# Mutating a minibinder against a rubrerythrin domain protein

The target is a rubrerythrin diiron-binding domain-containing protein from Candidatus Cloacimonadota.

Target sequence: MDKKEELMVLAITEEIKAQKLYRKLHEIVDSEAAKGIFLRLIKIEELHEHKIKKLLNKEFPDHNYKFIPDEEYQAELNLKLNSPEDVYGFAIAKEQKAEALYTKLAIATDEQDIKDMLLMFAEDEKNHQEILEDEILRLSGILTWFDGDELTGLMEH

Starting binder: SSQVKEDLRKLVREIFTAMNEYNVSPEIAAILRERRKEYAEEIPGGDAEKTFREVREDLKRLLQ

A model of the two together, with the target as the first chain:
């Protein structure tokens, strides 16, 4: 239908999926630092969902979209995600998709303050990708090799 | 340095972006994850562009 409406629906859907994925990560990680990371990511994605839903309702008041739980997605998470590394990779892909959606939505938006908000959301998703990429490197021992090996001359500060 | 760390982030991004784009099997994903560790050792002292080309070549080979 309207391209902007479609992008908003897709963005809200991806935010809900990302929240479910981060709740899964929060459940399976052992580290308190990692749990804190995922709780923070959940709160940011909840804010994004809320703001885009308000925008959708304001600009398309006659819409009848229902954002109900996707049982197929939940089953897919439980079946395919056998290790934290698999979950992190899946999460990075979701953040990349969300970043692209917000960028496209910002391009389709003329109101500057709304455009600025959408670009800020895209930047948030990019920052989430970096956090997740760093976690994969940490789990692989690579960052520990660089960060914890003082005075080796590899990746010093 | 911060550039080496950024190159490592790009390596992770390349691998997982490609894995999602090609919908790779769990067996292929496991091979790529092990190769990621090898690639990461190359980047600190090596050529990042060569490493990214090798990642793409591995994906093409494994998907055929």
């Amino acid at each position: 239908m309207d391209k902007k409406e479609e992008l908003m629906v897709l963005a809200i859907t991806e935010e809900i999926k990302a929240q479910k994925l981060y709740r899964k990560l929060h459940e399976i990680v052992d580290s308190e630092a990692a749990k804190g990371i995922f709780l923070r990511l959940i709160k940011i994605e909840e804010l994004h969902e809320h703001k885009i839903k308000k925008l959708l309702n304001k600009e398309f008041p006659d819409h009848n979209y229902k954002f109900i739980p996707d049982e197929e997605y939940q089953a897919e998470l439980n079946l395919k995600l056998n290790s934290p590394e698999d979950v992190y990779g899946f999460a990075i892909a979701k953040e990349q998709k969300a970043e692209a959606l917000y960028t496209k939505l910002a391009i389709a938006t003329d109101e500057q303050d709304i455009k600025d908000m959408l670009l800020m959301f895209a930047e948030d998703e990019k920052n989430h990708q970096e956090i997740l990429e760093d976690e994969i490197l940490r789990l692989s021992g690579i960052l520990t090799w660089f960060d914890g090996d003082e005075l080796t001359g590899l990746m010093e500060h | 340095s911060s550039q080496v760390k950024e190159d490592l982030r790009k390596l992770v991004r390349e691998i997982f972006t490609a894995m999602n784009e090609y919908n790779v099997s769990p067996e292929i994903a496991a091979i790529l994850r092990e190769r990621r560790k090898e690639y990461a050792e190359e980047i600190p002292g090596g050529d990042a562009e060569k490493t990214f080309r090798e990642v793409r070549e591995d994906l093409k080979r494994l998907l055929q």

All structures and binding effects here are computed, not measured, and may be mistaken.

## Glu14Leu + Val24Ala

With Glu14Leu + Val24Ala, the binder is predicted to bind worse than the starting design. Neither Glu14 in its first helix nor Val24 in the following loop touches the target steadily, so contacts don't explain why the mutant cannot be placed reliably.

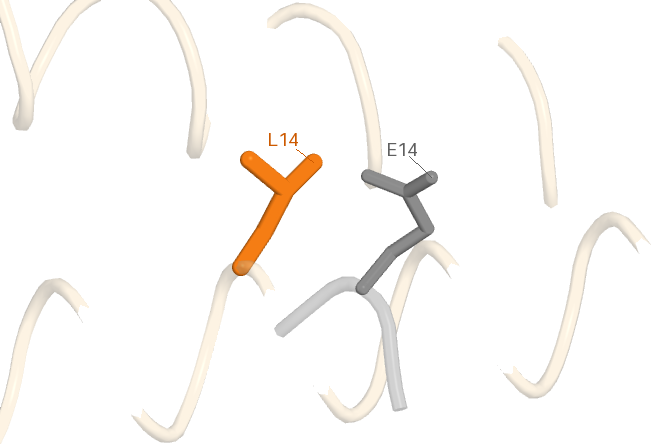
Glu14Leu overlaid on the earlier pose, with no target residue nearby; close-ups show old side chains gray, new ones orange and target residues blue. In every panel, a dashed line is a polar contact in that particular model; the text goes by what most predictions agree on, which may be fewer bonds.

## Leu8Gln + Glu41Ala

Leu8Gln + Glu41Ala loosens the predicted hold. The binder's Leu8 rests against target Ile142 and Leu137, while its Glu41 has no steady partner. The mutant's docking is uncertain, possibly because polar glutamine suits that greasy patch poorly.

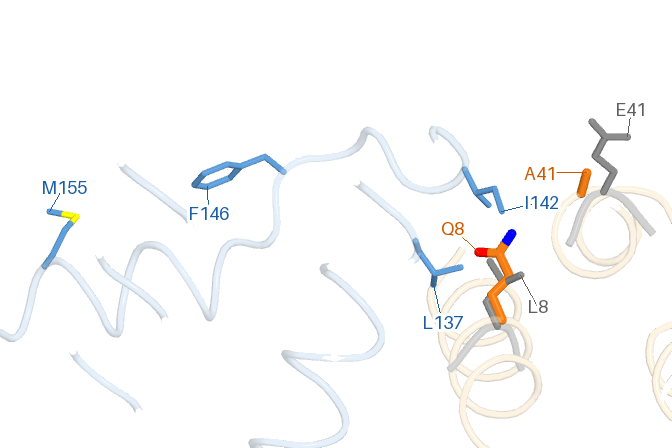
Leu8Gln + Glu41Ala with target Leu137, Ile142, Phe146 and Met155.

## Arg36Ala + Ala40Arg

Arg36Ala + Ala40Arg is modelled as affinity-reducing, with no dependable binding geometry. In the binder's second helix, Arg36 gives up a salt bridge to target Glu85, a hydrogen bond to Ser140 and contact with Ile136. Arg40 also puts bulk and charge where alanine meets target Ile142. Either could be responsible.

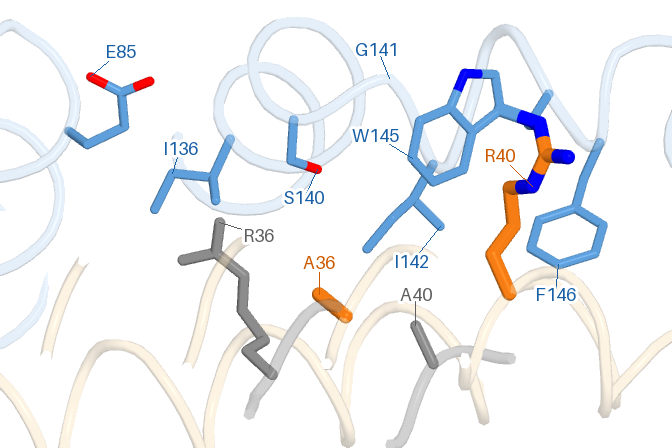
Arg36Ala + Ala40Arg with target Glu85, Ile136, Ser140 and Ile142.

## Lys5Leu + Arg36Leu

Lys5Leu + Arg36Leu greatly improves predicted affinity and becomes the current lead. Binder Lys5 only grazes target Asp134 and Leu143; leucine also brushes Leu137 and Leu151. Binder Leu36 trades arginine's contacts for packing against target Ile142.

The pose shifts, bringing binder Val4 against target Phe146 and binder Glu41 against target Trp145, while binder Arg33 loses its salt bridge to target Glu85. Better hydrophobic coverage probably outweighs the lost polar bonds, though neither leucine can take sole credit.

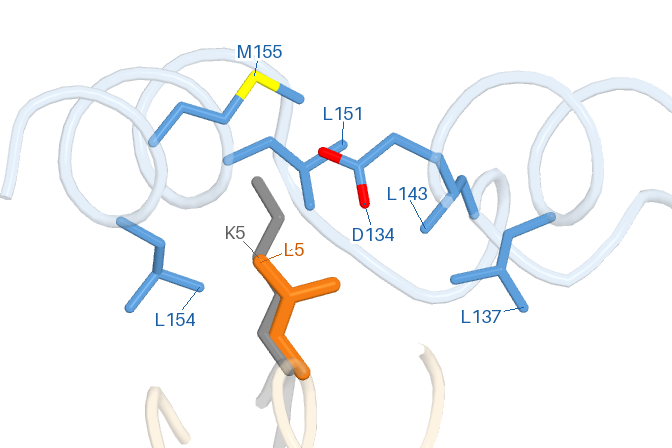
Lys5Leu with target Asp134, Leu137, Leu143 and Leu151.

## Lys37Asp + Glu41Trp

With Lys37Asp + Glu41Trp, expected binding is far worse than the current lead's. Binder Lys37 lies against target Ser140, which the shorter aspartate only skims. Binder Trp41 keeps glutamate's contact with target Trp145. Lost reach, added negative charge near an acidic target, or tryptophan's bulk could all contribute.

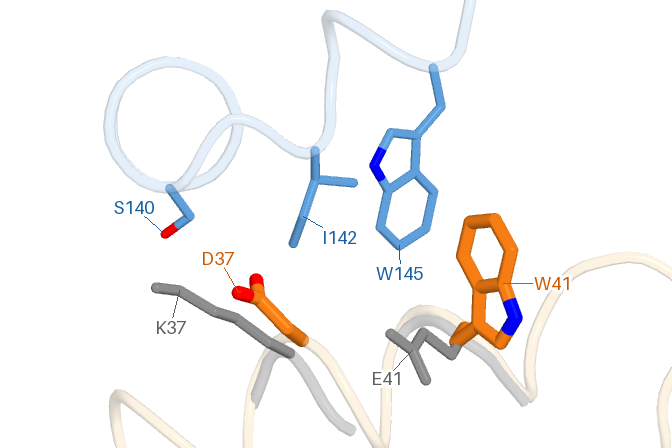
Lys37Asp + Glu41Trp with target Ser140, Ile142 and Trp145.

## Leu5Tyr + Leu8Phe

Leu5Tyr + Leu8Phe leaves the modelled hold much looser, and no trustworthy pose emerges. In the current lead, binder Leu8 nestles against target Leu137, Ile142 and Phe146, with binder Leu5 a helical turn away. Aromatic rings may be too bulky here.

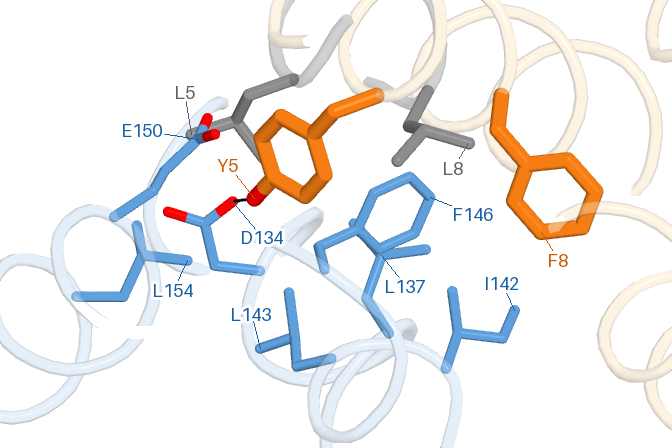
Leu5Tyr + Leu8Phe with target Leu137, Ile142, Leu143 and Phe146.

## Leu5Phe + Phe16Trp

Leu5Phe + Phe16Trp is predicted to be strongly affinity-reducing, and its placement is unresolved. Binder Phe16 sits against target Glu85, Gly89 and Ile136, where tryptophan may not fit. Position 5 again receives a ring, so either enlargement could be the cause.

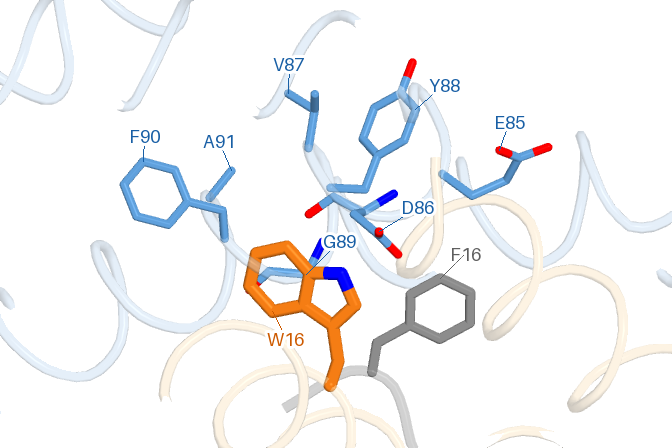
Phe16Trp overlaid on the earlier pose, with target Glu85, Tyr88 and Gly89.

## Leu8Gly + Arg33Asn

Leu8Gly + Arg33Asn sharply weakens computed affinity and leaves the docking in doubt. Glycine removes the side chain covering target Leu137, Ile142 and Phe146, and tends to destabilize helices. Asparagine also lacks the reach and charge that binder Arg33 offers target Glu85.

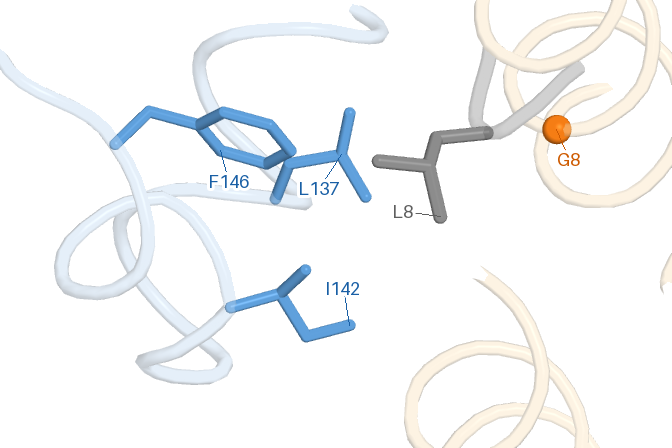
Leu8Gly overlaid on the earlier pose, with target Leu137, Ile142 and Phe146.

## Glu14Leu + Arg53Ala

With Glu14Leu + Arg53Ala, the binder is expected to bind better, and this becomes the current lead. Neither position 14 nor position 53, in the third helix, contacts the target steadily before or after.

Binder Arg33 regains its salt bridge to target Glu85, while binder Val4 and Phe16 lose touch with target Phe146 and Glu85, respectively. The benefit seems indirect. Glu14Leu also appeared in a weaker mutant, so it cannot be credited alone.

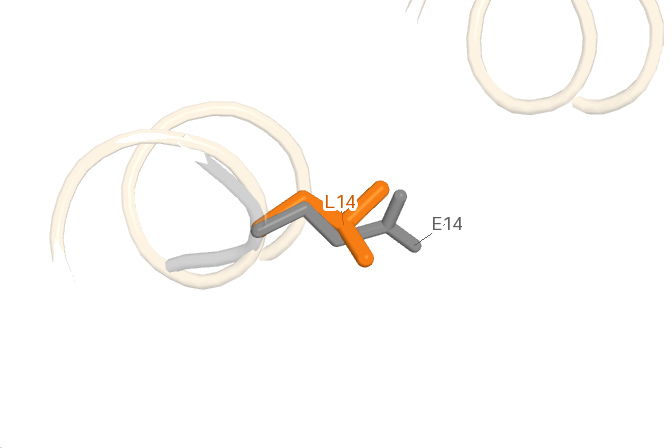
Glu14Leu, with no target residue close enough to draw.

## Ser2Glu + Phe16Tyr

Ser2Glu + Phe16Tyr leaves the predicted hold about as it was, and the current lead stays. Binder Ser2 touches target Leu154 and makes a backbone hydrogen bond with His157; glutamate merely grazes Leu154. Binder Tyr16 keeps target Ile136 and adds Tyr88 and Gly89. These changes may cancel, or both may matter little.

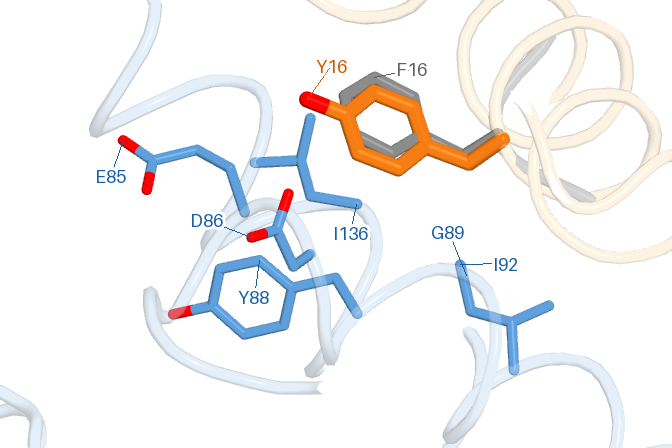
Phe16Tyr with target Tyr88, Gly89 and Ile136.

## Glu38Val + Gly45Ala

Glu38Val + Gly45Ala is modelled as roughly affinity-neutral and is not kept. Neither binder position has a steady target partner in either form. Binder Lys37 and Pro44 gain contact with target Trp145 and Phe146, respectively, to no evident benefit.

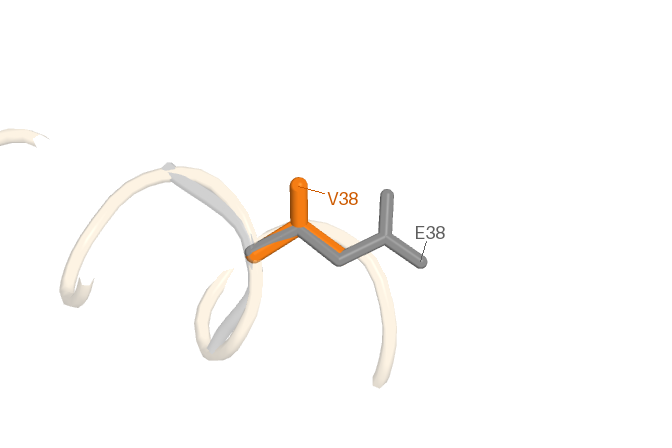
Glu38Val, with no target residue in drawing range.

## Leu8Gln + Asp47Gln

Leu8Gln + Asp47Gln greatly weakens predicted affinity. Binder Gln8 keeps target Leu137 but loses Ile142, while loop position 47 stays out of contact. Binder Arg33 also loses its bridge to target Glu85, and binder Lys37 leaves target Ser140. Poorer hydrophobic packing may unsettle the wider interface.

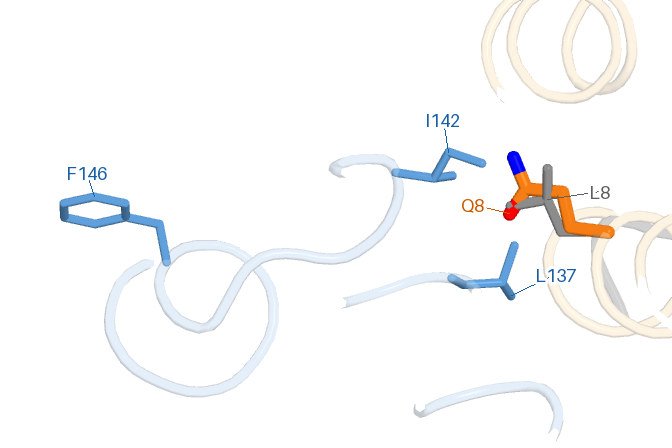
Leu8Gln with target Leu137, Ile142 and Phe146.

## Glu6Lys + Leu8Gln

With Glu6Lys + Leu8Gln, the binder is predicted to bind worse. Lysine removes the like-charge pairing of binder Glu6 with target Glu130 but finds no steady partner. Binder Gln8 again misses target Ile142, and now binder Leu36 does too. Any electrostatic relief seems insufficient to compensate.

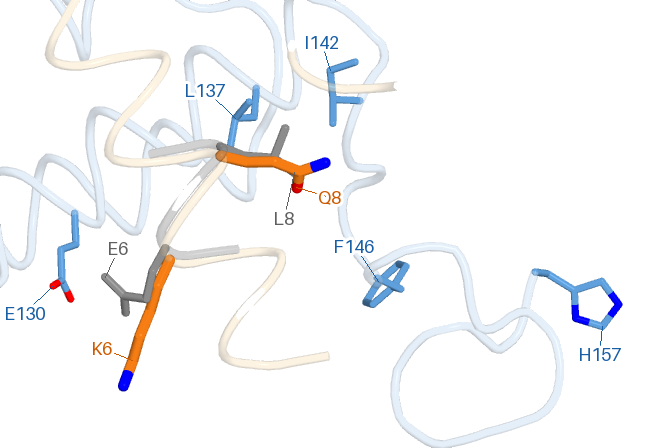
Glu6Lys + Leu8Gln with target Glu130, Leu137 and Ile142.

## Leu8Gln + Ala29Ser

Leu8Gln + Ala29Ser loosens the computed hold. Binder Ser29 hydrogen-bonds to target Asp86, which alanine only brushes. However, binder positions 8 and 36 both lose target Ile142, and the bridge from binder Arg33 to target Glu85 disappears. Leu8Gln, common to these losses, is the likely culprit.

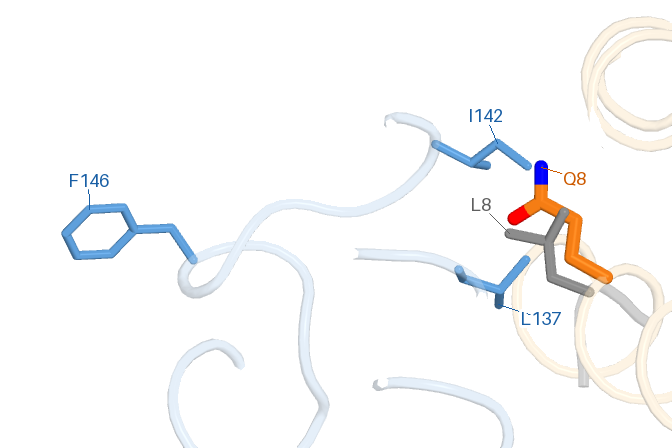
Leu8Gln beside target Leu137, Ile142 and Phe146.

## Phe16Tyr + Glu41Ser

Phe16Tyr + Glu41Ser is predicted to be about affinity-neutral, so the current lead stands. Binder Tyr16 retains target Ile136 and adds Glu85 and Gly89, while binder Ser41 still touches target Trp145. Tyrosine again looks tolerated, and position 41 apparently doesn't need its charge.

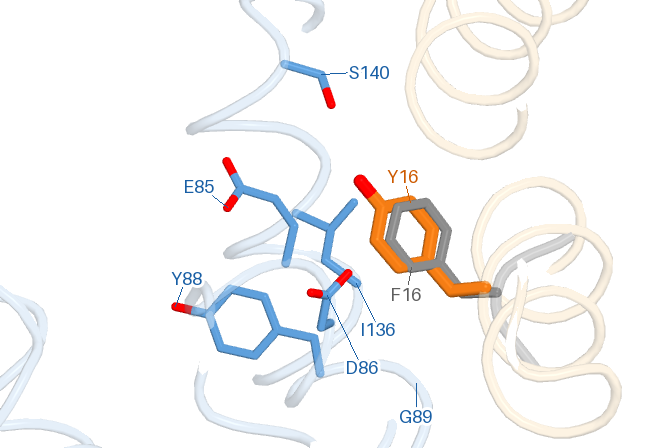
Phe16Tyr with target Glu85, Gly89 and Ile136.

## Arg13Lys + Glu41Met

Arg13Lys + Glu41Met leaves expected affinity essentially as is and is not adopted. Binder Lys13 preserves the salt bridge to target Glu133, adding contact with Ile92 and a hydrogen bond to Gln129. Binder Met41 stays against target Trp145. Binder Leu8 slips off target Ile142, perhaps offsetting any gain.

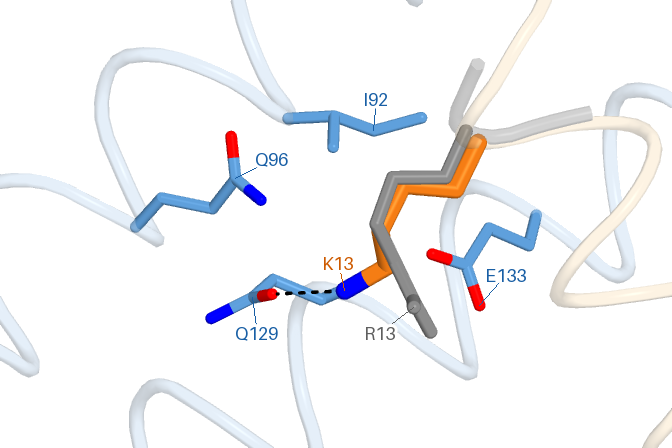
Arg13Lys with target Ile92, Gln129 and Glu133.

## Val12Leu + Thr17Gln

With Val12Leu + Thr17Gln, modelled binding is far worse and no reliable pose is found. Binder Val12 fits among target Glu133, Ile136 and Leu137, and binder Thr17 meets target Ile92. Both replacements are longer, so crowding is plausible at either site.

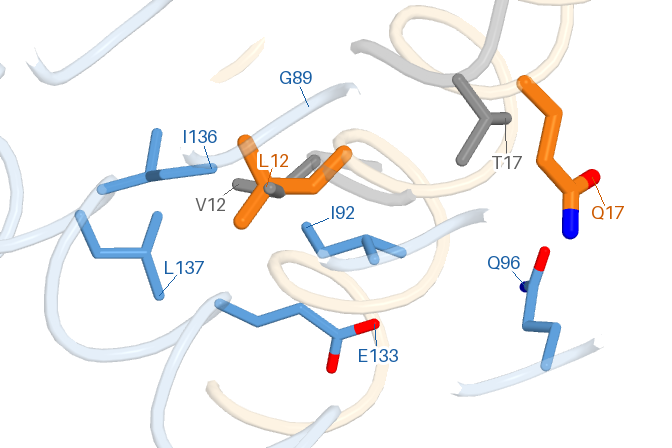
Val12Leu + Thr17Gln with target Ile92, Glu133, Ile136 and Leu137.

## What the target wants from a binder

The best design carries Lys5Leu + Glu14Leu + Arg36Leu + Arg53Ala. It has a confidently modelled interface and is predicted to bind far better than the starting design.

Final binder: SSQVLEDLRKLVRLIFTAMNEYNVSPEIAAILRERLKEYAEEIPGGDAEKTFAEVREDLKRLLQ

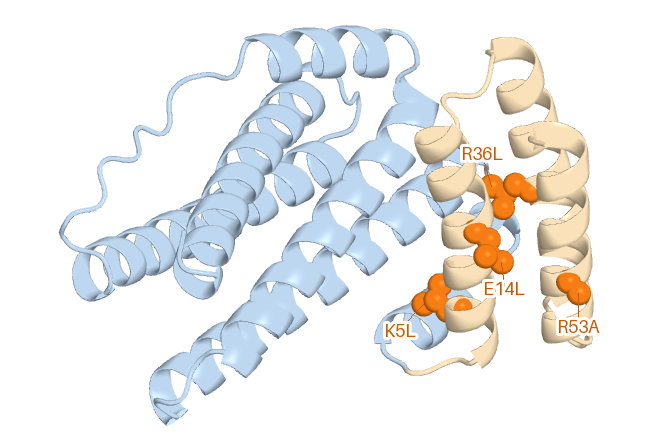
The final complex, with the target pale blue, the binder pale orange and side chains changed from the start as orange spheres.

The predictions favor aliphatic coverage of the target's hydrophobic patch: binder Leu8 against Leu137 and Ile142, Leu36 and Ala40 against Ile142, Val12 against Ile136 and Leu137, and Leu5 against Met155. Binder position 16, over target Ile136, accepts phenylalanine or tyrosine.

Positive side chains suit the surrounding acids. Binder Arg9 bridges to target Glu130 and Asp134, Arg13 (or lysine) to Glu133, and Arg33 to Glu85 and Asp86. Binder Asn20 and Asn23 add hydrogen bonds to target Lys80, though neither was varied. Binder position 41, beside target Trp145, tolerates glutamate, serine or methionine.

Above all, the predictions argue against replacing binder Leu8, since every mutant doing so fares worse. Because mutations came in pairs, the other cautions are more tentative: avoid aromatics at binder position 5, tryptophan at 16 or 41, longer side chains at 12, 17 or 40, asparagine at 33 and aspartate at 37.